The target was a Verruc_Plancto-restricted protein from Verrucomicrobiales, or possibly one domain of it.

Target sequence: MQPVHFDQALRNIYNRDQRFRPEAFEFLKQALDYTVTDHEKNNAISGQHVTASQLLSGFRDLALKEFGPMAATLFEEWGITSCEDIGDMVFMLIDEGMFGKQDSDSRDDFQNIYDFQEVFVEPFLPKSAKIAR

Starting nanobody binder, numbered sequentially along the chain: QVQLVETGGGLVQAGGSLRLSCAASGSIYRIYAMGWFRQAPGKEREFVATINVEDDILYYADSVKGRFTISRDNGKNMVYLQMHSLKPEDTAIYYCAALARLREPDSAPGIYWGQGTQVTVSS

All structures and outcomes described here were computed from models of the binding interface, not measured.

## Mutant 1: positions 32 and 97

Relative to the starting design, the first parent sequence, swapping Tyr32 to His and Ala97 to Trp greatly weakened the predicted association. In CDR1, Tyr32 had rested on target Thr73 and Glu77, while Ala97 in CDR3 had grazed target Met70. The mutant could not be placed reliably on the target. Tryptophan may have been too large for an alanine's space, but the histidine could also have contributed.

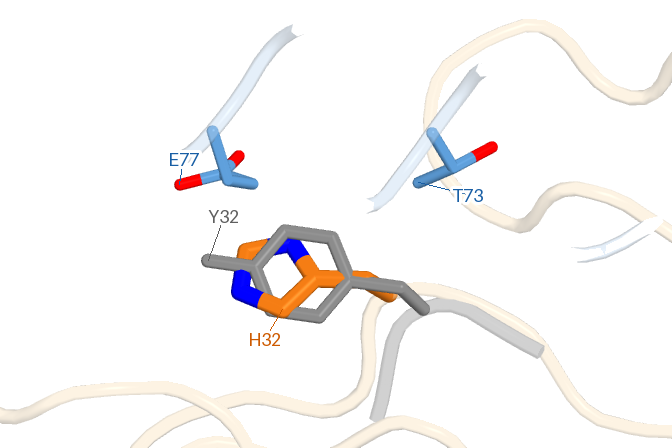
Tyr32 to His beside target Thr73 and Glu77, with the old side chain gray, the new one orange and target residues blue. Each close-up shows one of several predicted models, with close polar atoms joined by dashes; a bond that most other predictions lack is treated as absent in the text.

## Mutant 2: positions 57 and 109

For the mutant with Ile57 to Val and Pro109 to Leu, predicted affinity fell below that of the parent sequence. Ile57 in CDR2 had only brushed target Leu125. Pro109 in CDR3 had lain against target Glu77 and made a backbone hydrogen bond to target Trp78. No dependable binding mode emerged, perhaps because leucine crowded this close approach of the backbone.

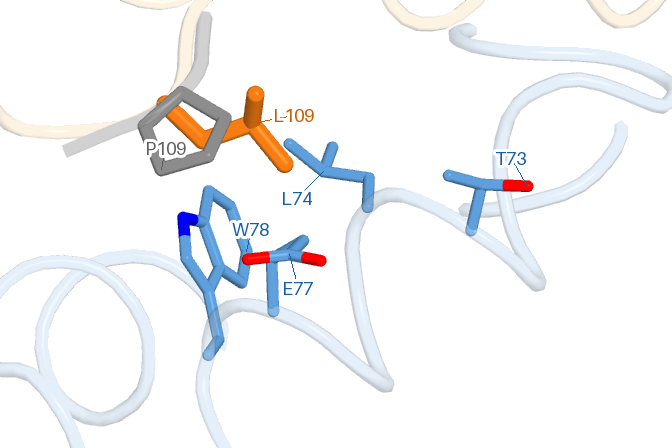
Pro109 to Leu, overlaid on the parent's pose, with target Thr73, Leu74, Glu77 and Trp78.

## Mutant 3: positions 59 and 98

Swapping Tyr59 to Phe and Ala98 to Leu left predicted affinity essentially unchanged. In CDR2, Phe59 covered target Pro69, Phe124 and Leu125 as tyrosine had, suggesting that this nonpolar patch had little use for the hydroxyl. Leu98 in CDR3 lost alanine's faint contact with target Met70. The parent sequence was retained.

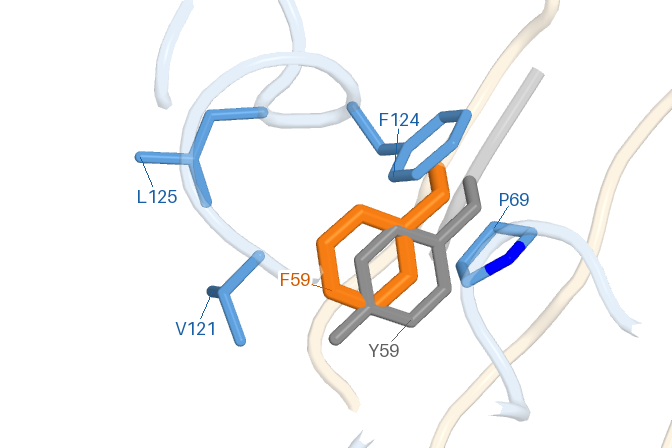
Tyr59 to Phe with target Pro69, Val121, Phe124 and Leu125.

## Mutant 4: positions 33 and 59

With Ala33 to Arg and Tyr59 to Trp included, the binder was predicted to underperform the parent sequence badly, and its placement became uncertain. Ala33 in CDR1 had sat against target Met70, so arginine probably forced length and charge into a snug, nonpolar site. Tryptophan may also have overfilled the patch at target Pro69 and Phe124.

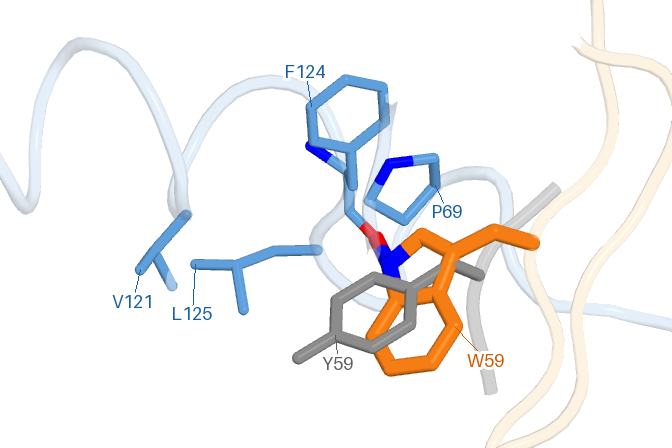
Tyr59 to Trp with target Pro69, Val121, Phe124 and Leu125.

## Mutant 5: positions 58 and 99

Relative to the parent sequence, Leu58 to Phe and Leu99 to Trp sharply weakened the modelled association. Leu58 in CDR2 had made glancing contact with target Pro126, whereas Leu99 in CDR3 had nestled against Thr73 and Leu74 on a target helix. No convincing complex was obtained. A broad, rigid indole may have fitted that helix poorly, although the swaps were not separated.

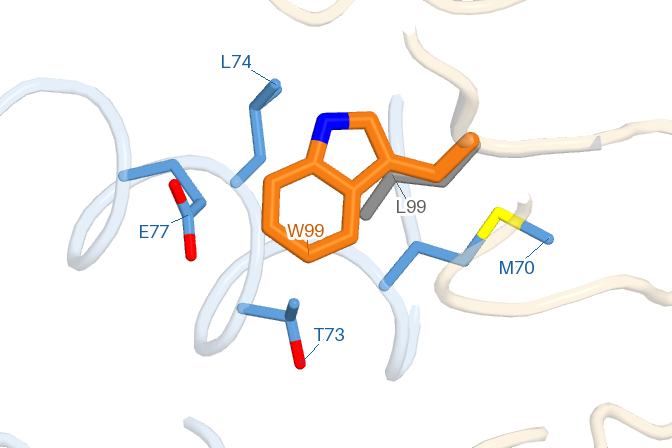
Leu99 to Trp, overlaid on the parent's pose, with target Met70, Thr73, Leu74 and Glu77.

## Mutant 6: positions 32 and 35

For the mutant with Tyr32 to Lys and Gly35 to Met, predicted affinity fell far below the parent's, and no reliable pose was found. Lysine could in principle have paired with target Glu77, on which the tyrosine had rested. Gly35 in CDR1, however, had just reached target Met70, and a long side chain there may have obstructed its approach.

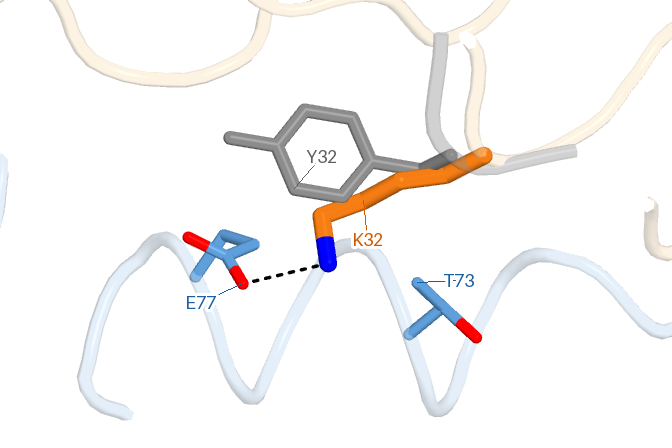
Tyr32 to Lys with target Thr73 and Glu77.

## Mutant 7: positions 59 and 98

Swapping Tyr59 to Gln and Ala98 to Val kept predicted affinity about level. Gln59 still lay on target Pro69 and Phe124 but let go of target Leu125, and Val98 had no lasting contact. The binder's framework Glu44 added packing against its salt-bridge partner, target Lys65. An aromatic ring at position 59 thus appeared dispensable, though the parent sequence stayed in place.

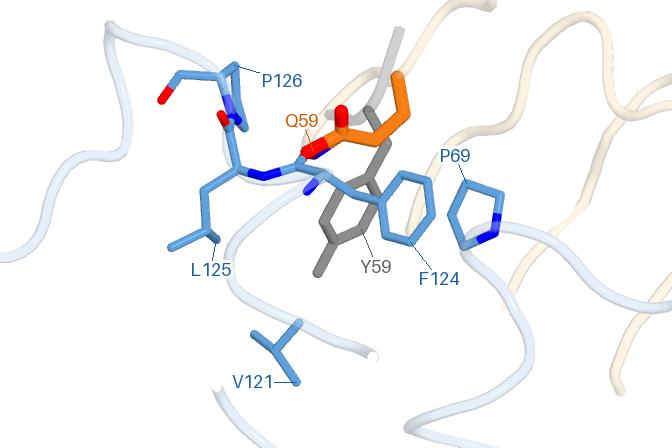
Tyr59 to Gln with target Pro69, Val121, Phe124, Leu125 and Pro126.

## Mutant 8: positions 99 and 107

Carrying Leu99 to Asn and Ser107 to Phe, the binder was expected to fall well short of the parent sequence. Its position on the target was unresolved. A short, polar asparagine seemed a poor substitute for leucine against target Thr73 and Leu74. Phenylalanine also added bulk in CDR3, where serine had skimmed target Arg21.

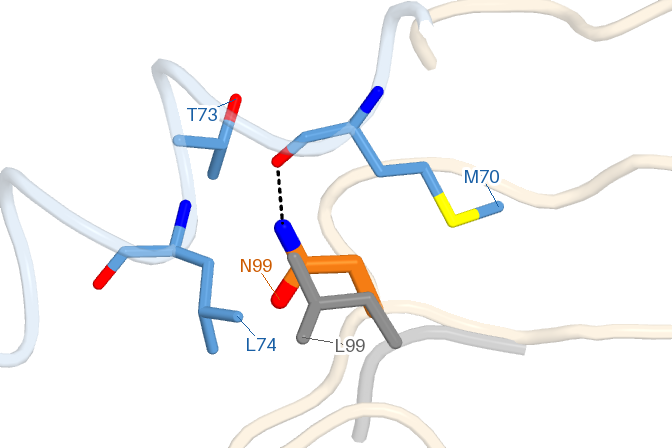
Leu99 to Asn with target Met70, Thr73 and Leu74.

## Mutant 9: positions 50 and 101

Relative to the parent sequence, Thr50 to Ala and Arg101 to Leu weakened the predicted association. Thr50 in CDR2 had pressed on target Met70, and Arg101 in CDR3 had formed a salt bridge with target Glu77. One swap trimmed a packing side chain and the other removed a complementary charge, but without a trustworthy pose neither could be singled out.

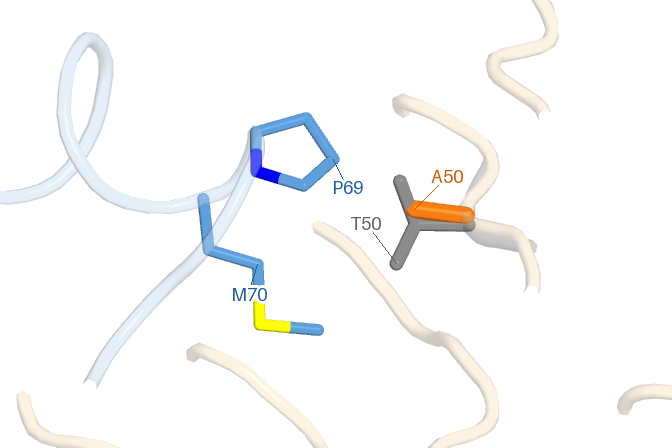
Thr50 to Ala, overlaid on the parent's pose, with target Pro69 and Met70.

## Mutant 10: positions 59 and 111

For the mutant with Tyr59 to Val and Ile111 to Val, predicted affinity rose, and it became the parent sequence. Val59 kept target Pro69 and Phe124 while releasing Leu125, and Val111 in CDR3 kept isoleucine's contacts with target Phe67 and Met70. Binder Glu44 gained packing on target Lys65, but binder Arg101 lost its salt bridge to target Glu77. Compact nonpolar side chains may have seated more easily, though the contacts did not clearly explain the gain.

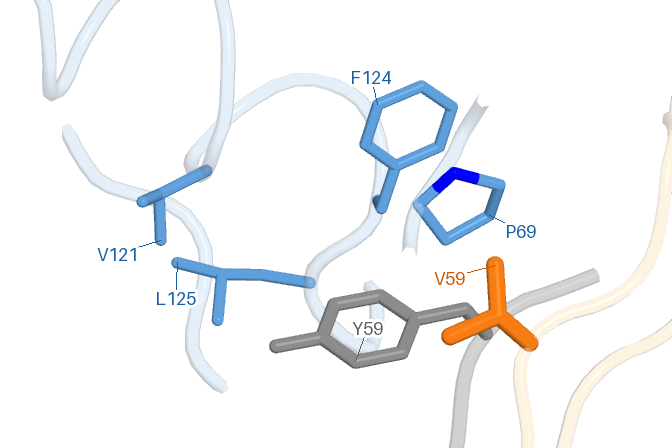
Tyr59 to Val with target Pro69, Val121, Phe124 and Leu125.

## Mutant 11: positions 56 and 109

Swapping Asp56 to Gly and Pro109 to Ala raised predicted affinity, and both swaps were carried forward. Position 56 in CDR2 had no persistent target contact either way. Ala109 preserved the packing on target Glu77 and the backbone hydrogen bond to target Trp78. Binder Tyr32 gained a hydrogen bond to that glutamate, while framework Phe37 lost contact with target Gly68. Alanine may have relaxed the loop without adding bulk, and removing the aspartate may have helped against an acidic target.

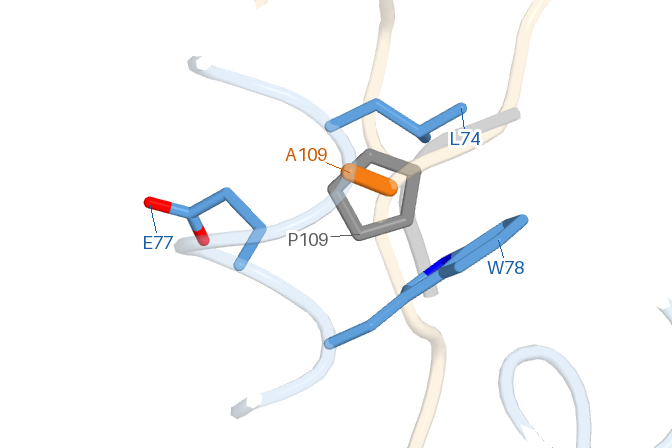
Pro109 to Ala with target Leu74, Glu77 and Trp78.

## Mutant 12: positions 32 and 111

With Tyr32 to Asn and Val111 to Trp included, the binder was predicted to trail the parent sequence by a wide margin. Asn32 scarcely reached target Glu77, giving up tyrosine's hydrogen bond and its packing on target Thr73. Trp111 added target Leu74 to Phe67 and Met70, and binder Arg101 regained its salt bridge. However, binder Leu99 lost target Met70 and binder Ala108 lost target Glu23. The asparagine was plausibly too short, and the tryptophan may have displaced its neighbors.

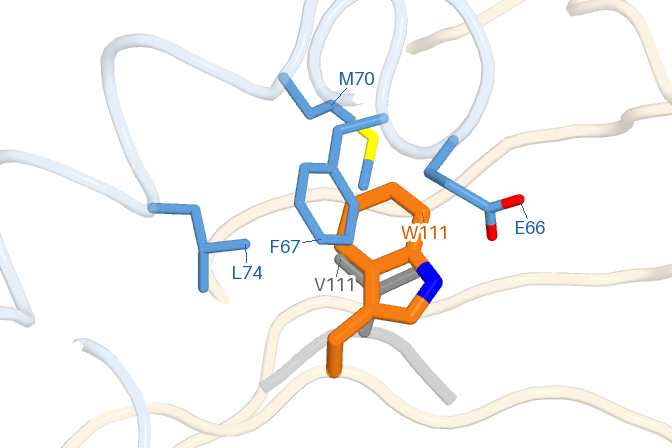
Val111 to Trp with target Glu66, Phe67, Met70 and Leu74.

## Mutant 13: positions 106 and 109

Relative to the parent sequence, Asp106 to Gly and the reversion of Ala109 to Pro greatly weakened the predicted association. Gly106 in CDR3 kept the backbone hydrogen bond to target Arg21, and Pro109 kept alanine's contacts with target Glu77 and Trp78. Binder Tyr32 lost its hydrogen bond to target Glu77. That modest change hardly accounted for so large a drop, and altered loop flexibility may have contributed.

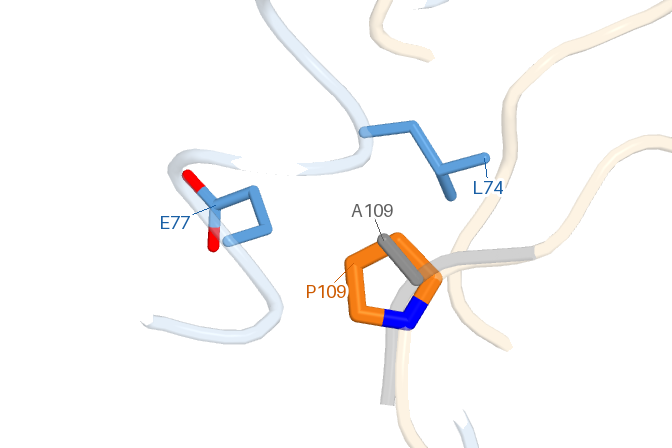
Ala109 to Pro with target Leu74 and Glu77.

## Mutant 14: positions 32 and 99

For the mutant with Tyr32 to Arg and Leu99 to Met, predicted affinity rose, making it the new parent sequence. Arg32 retained the packing on target Thr73 and Glu77 and formed salt bridges with target Glu76 and Glu77. Met99 held target Thr73 and Leu74 while trading Met70 for Glu77.

Elsewhere, binder Arg30 paired with target Glu77, binder Phe37 reached target Met70, and binder Ala109 made a backbone hydrogen bond to target Glu23. Binder Ala108 lost target Arg21 and Glu23. Arginine's reach and charge seemed to suit the acidic helix, with flexible methionine fitting alongside. The earlier lysine at position 32 had come with a swap at Gly35, so it offered no clean comparison.

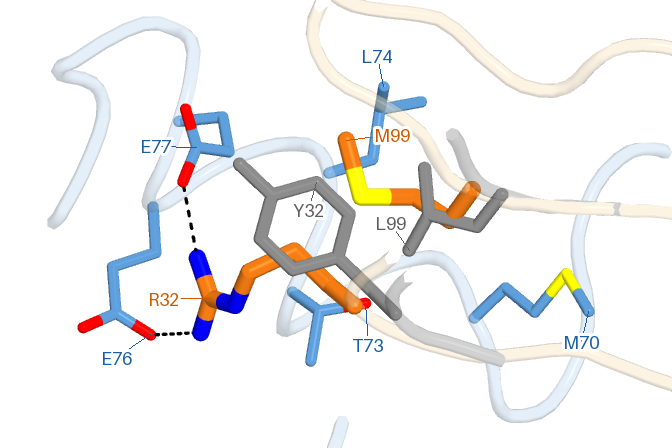
Leu99 to Met and Tyr32 to Arg with target Met70, Thr73, Leu74, Glu76 and Glu77.

## Mutant 15: positions 35 and 59

Swapping Gly35 to Asp and Val59 to Gly lowered predicted affinity steeply. Asp35 pressed against target Met70, which lost its contacts with binder Phe37, Thr50 and Ala97. Gly59 gave up target Pro69 and only grazed Phe124. New hydrogen bonds from binder Arg45, Tyr60 and Lys65 to the backbone of target Glu66, Phe124 and Leu125, respectively, did not compensate. The carboxylate had probably intruded on a nonpolar pocket, while glycine left the neighboring patch uncovered.

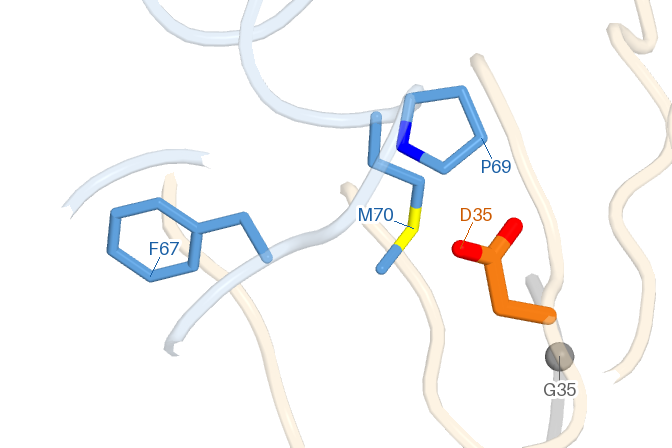
Gly35 to Asp with target Phe67, Pro69 and Met70.

## Mutant 16: positions 35 and 107

Bearing Gly35 to Glu and Ser107 to Asp, the binder was expected to perform far worse than the parent sequence. Glu35 met target Met70, as did binder Met99, but binder Phe37, Thr50 and Ala97 again lost hold of it. Asp107 lost serine's backbone hydrogen bond to target Arg21 and barely reached it despite the opposite charge. The repeated disruption suggested that target Met70 needed the space glycine left open.

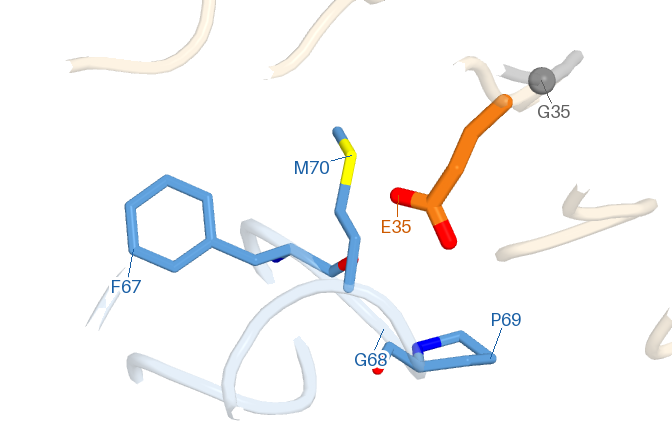
Gly35 to Glu with target Phe67, Gly68, Pro69 and Met70.

## What the predictions favored

Mutant 14 was the best design overall, with a confidently modelled interface and much stronger predicted binding than the start. It carried Tyr32 to Arg, Asp56 to Gly, Tyr59 to Val, Leu99 to Met, Pro109 to Ala and Ile111 to Val.

Final sequence: QVQLVETGGGLVQAGGSLRLSCAASGSIYRIRAMGWFRQAPGKEREFVATINVEDGILVYADSVKGRFTISRDNGKNMVYLQMHSLKPEDTAIYYCAAMARLREPDSAAGVYWGQGTQVTVSS

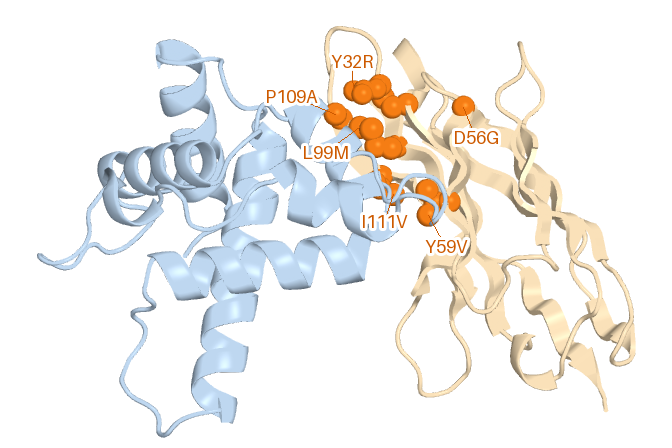
The final complex, with the target pale blue, the binder pale orange and side chains that differ from the start as orange spheres.

The predictions favored a close, uncharged enclosure for target Met70, built from binder Ala33, Phe37, Thr50, Ala97 and Val111, with glycine at position 35. Beside it, binder Phe47 and a compact Val59 covered target Pro69 and Phe124, and a flexible, nonpolar Met99 lay along target Thr73 and Leu74.

Around this core, the models favored complementary charge. Binder Arg30, Arg32 and Arg101 engaged target Glu77, with Arg32 also reaching Glu76, although Arg101 sat near the like charge of target Arg21. Framework Glu44 and Arg45 paired with target Lys65 and Glu66. Small residues at binder positions 107 and 109 accompanied backbone hydrogen bonds to target Arg21, Glu23 and Trp78.

Because swaps always came in pairs, individual effects remained inferences. With that limit, the predictions argued against any side chain at binder position 35, bulk at 33, 97 or 109, tryptophan at 59, 99 or 111, asparagine at 32 or 99, and glycine at 59.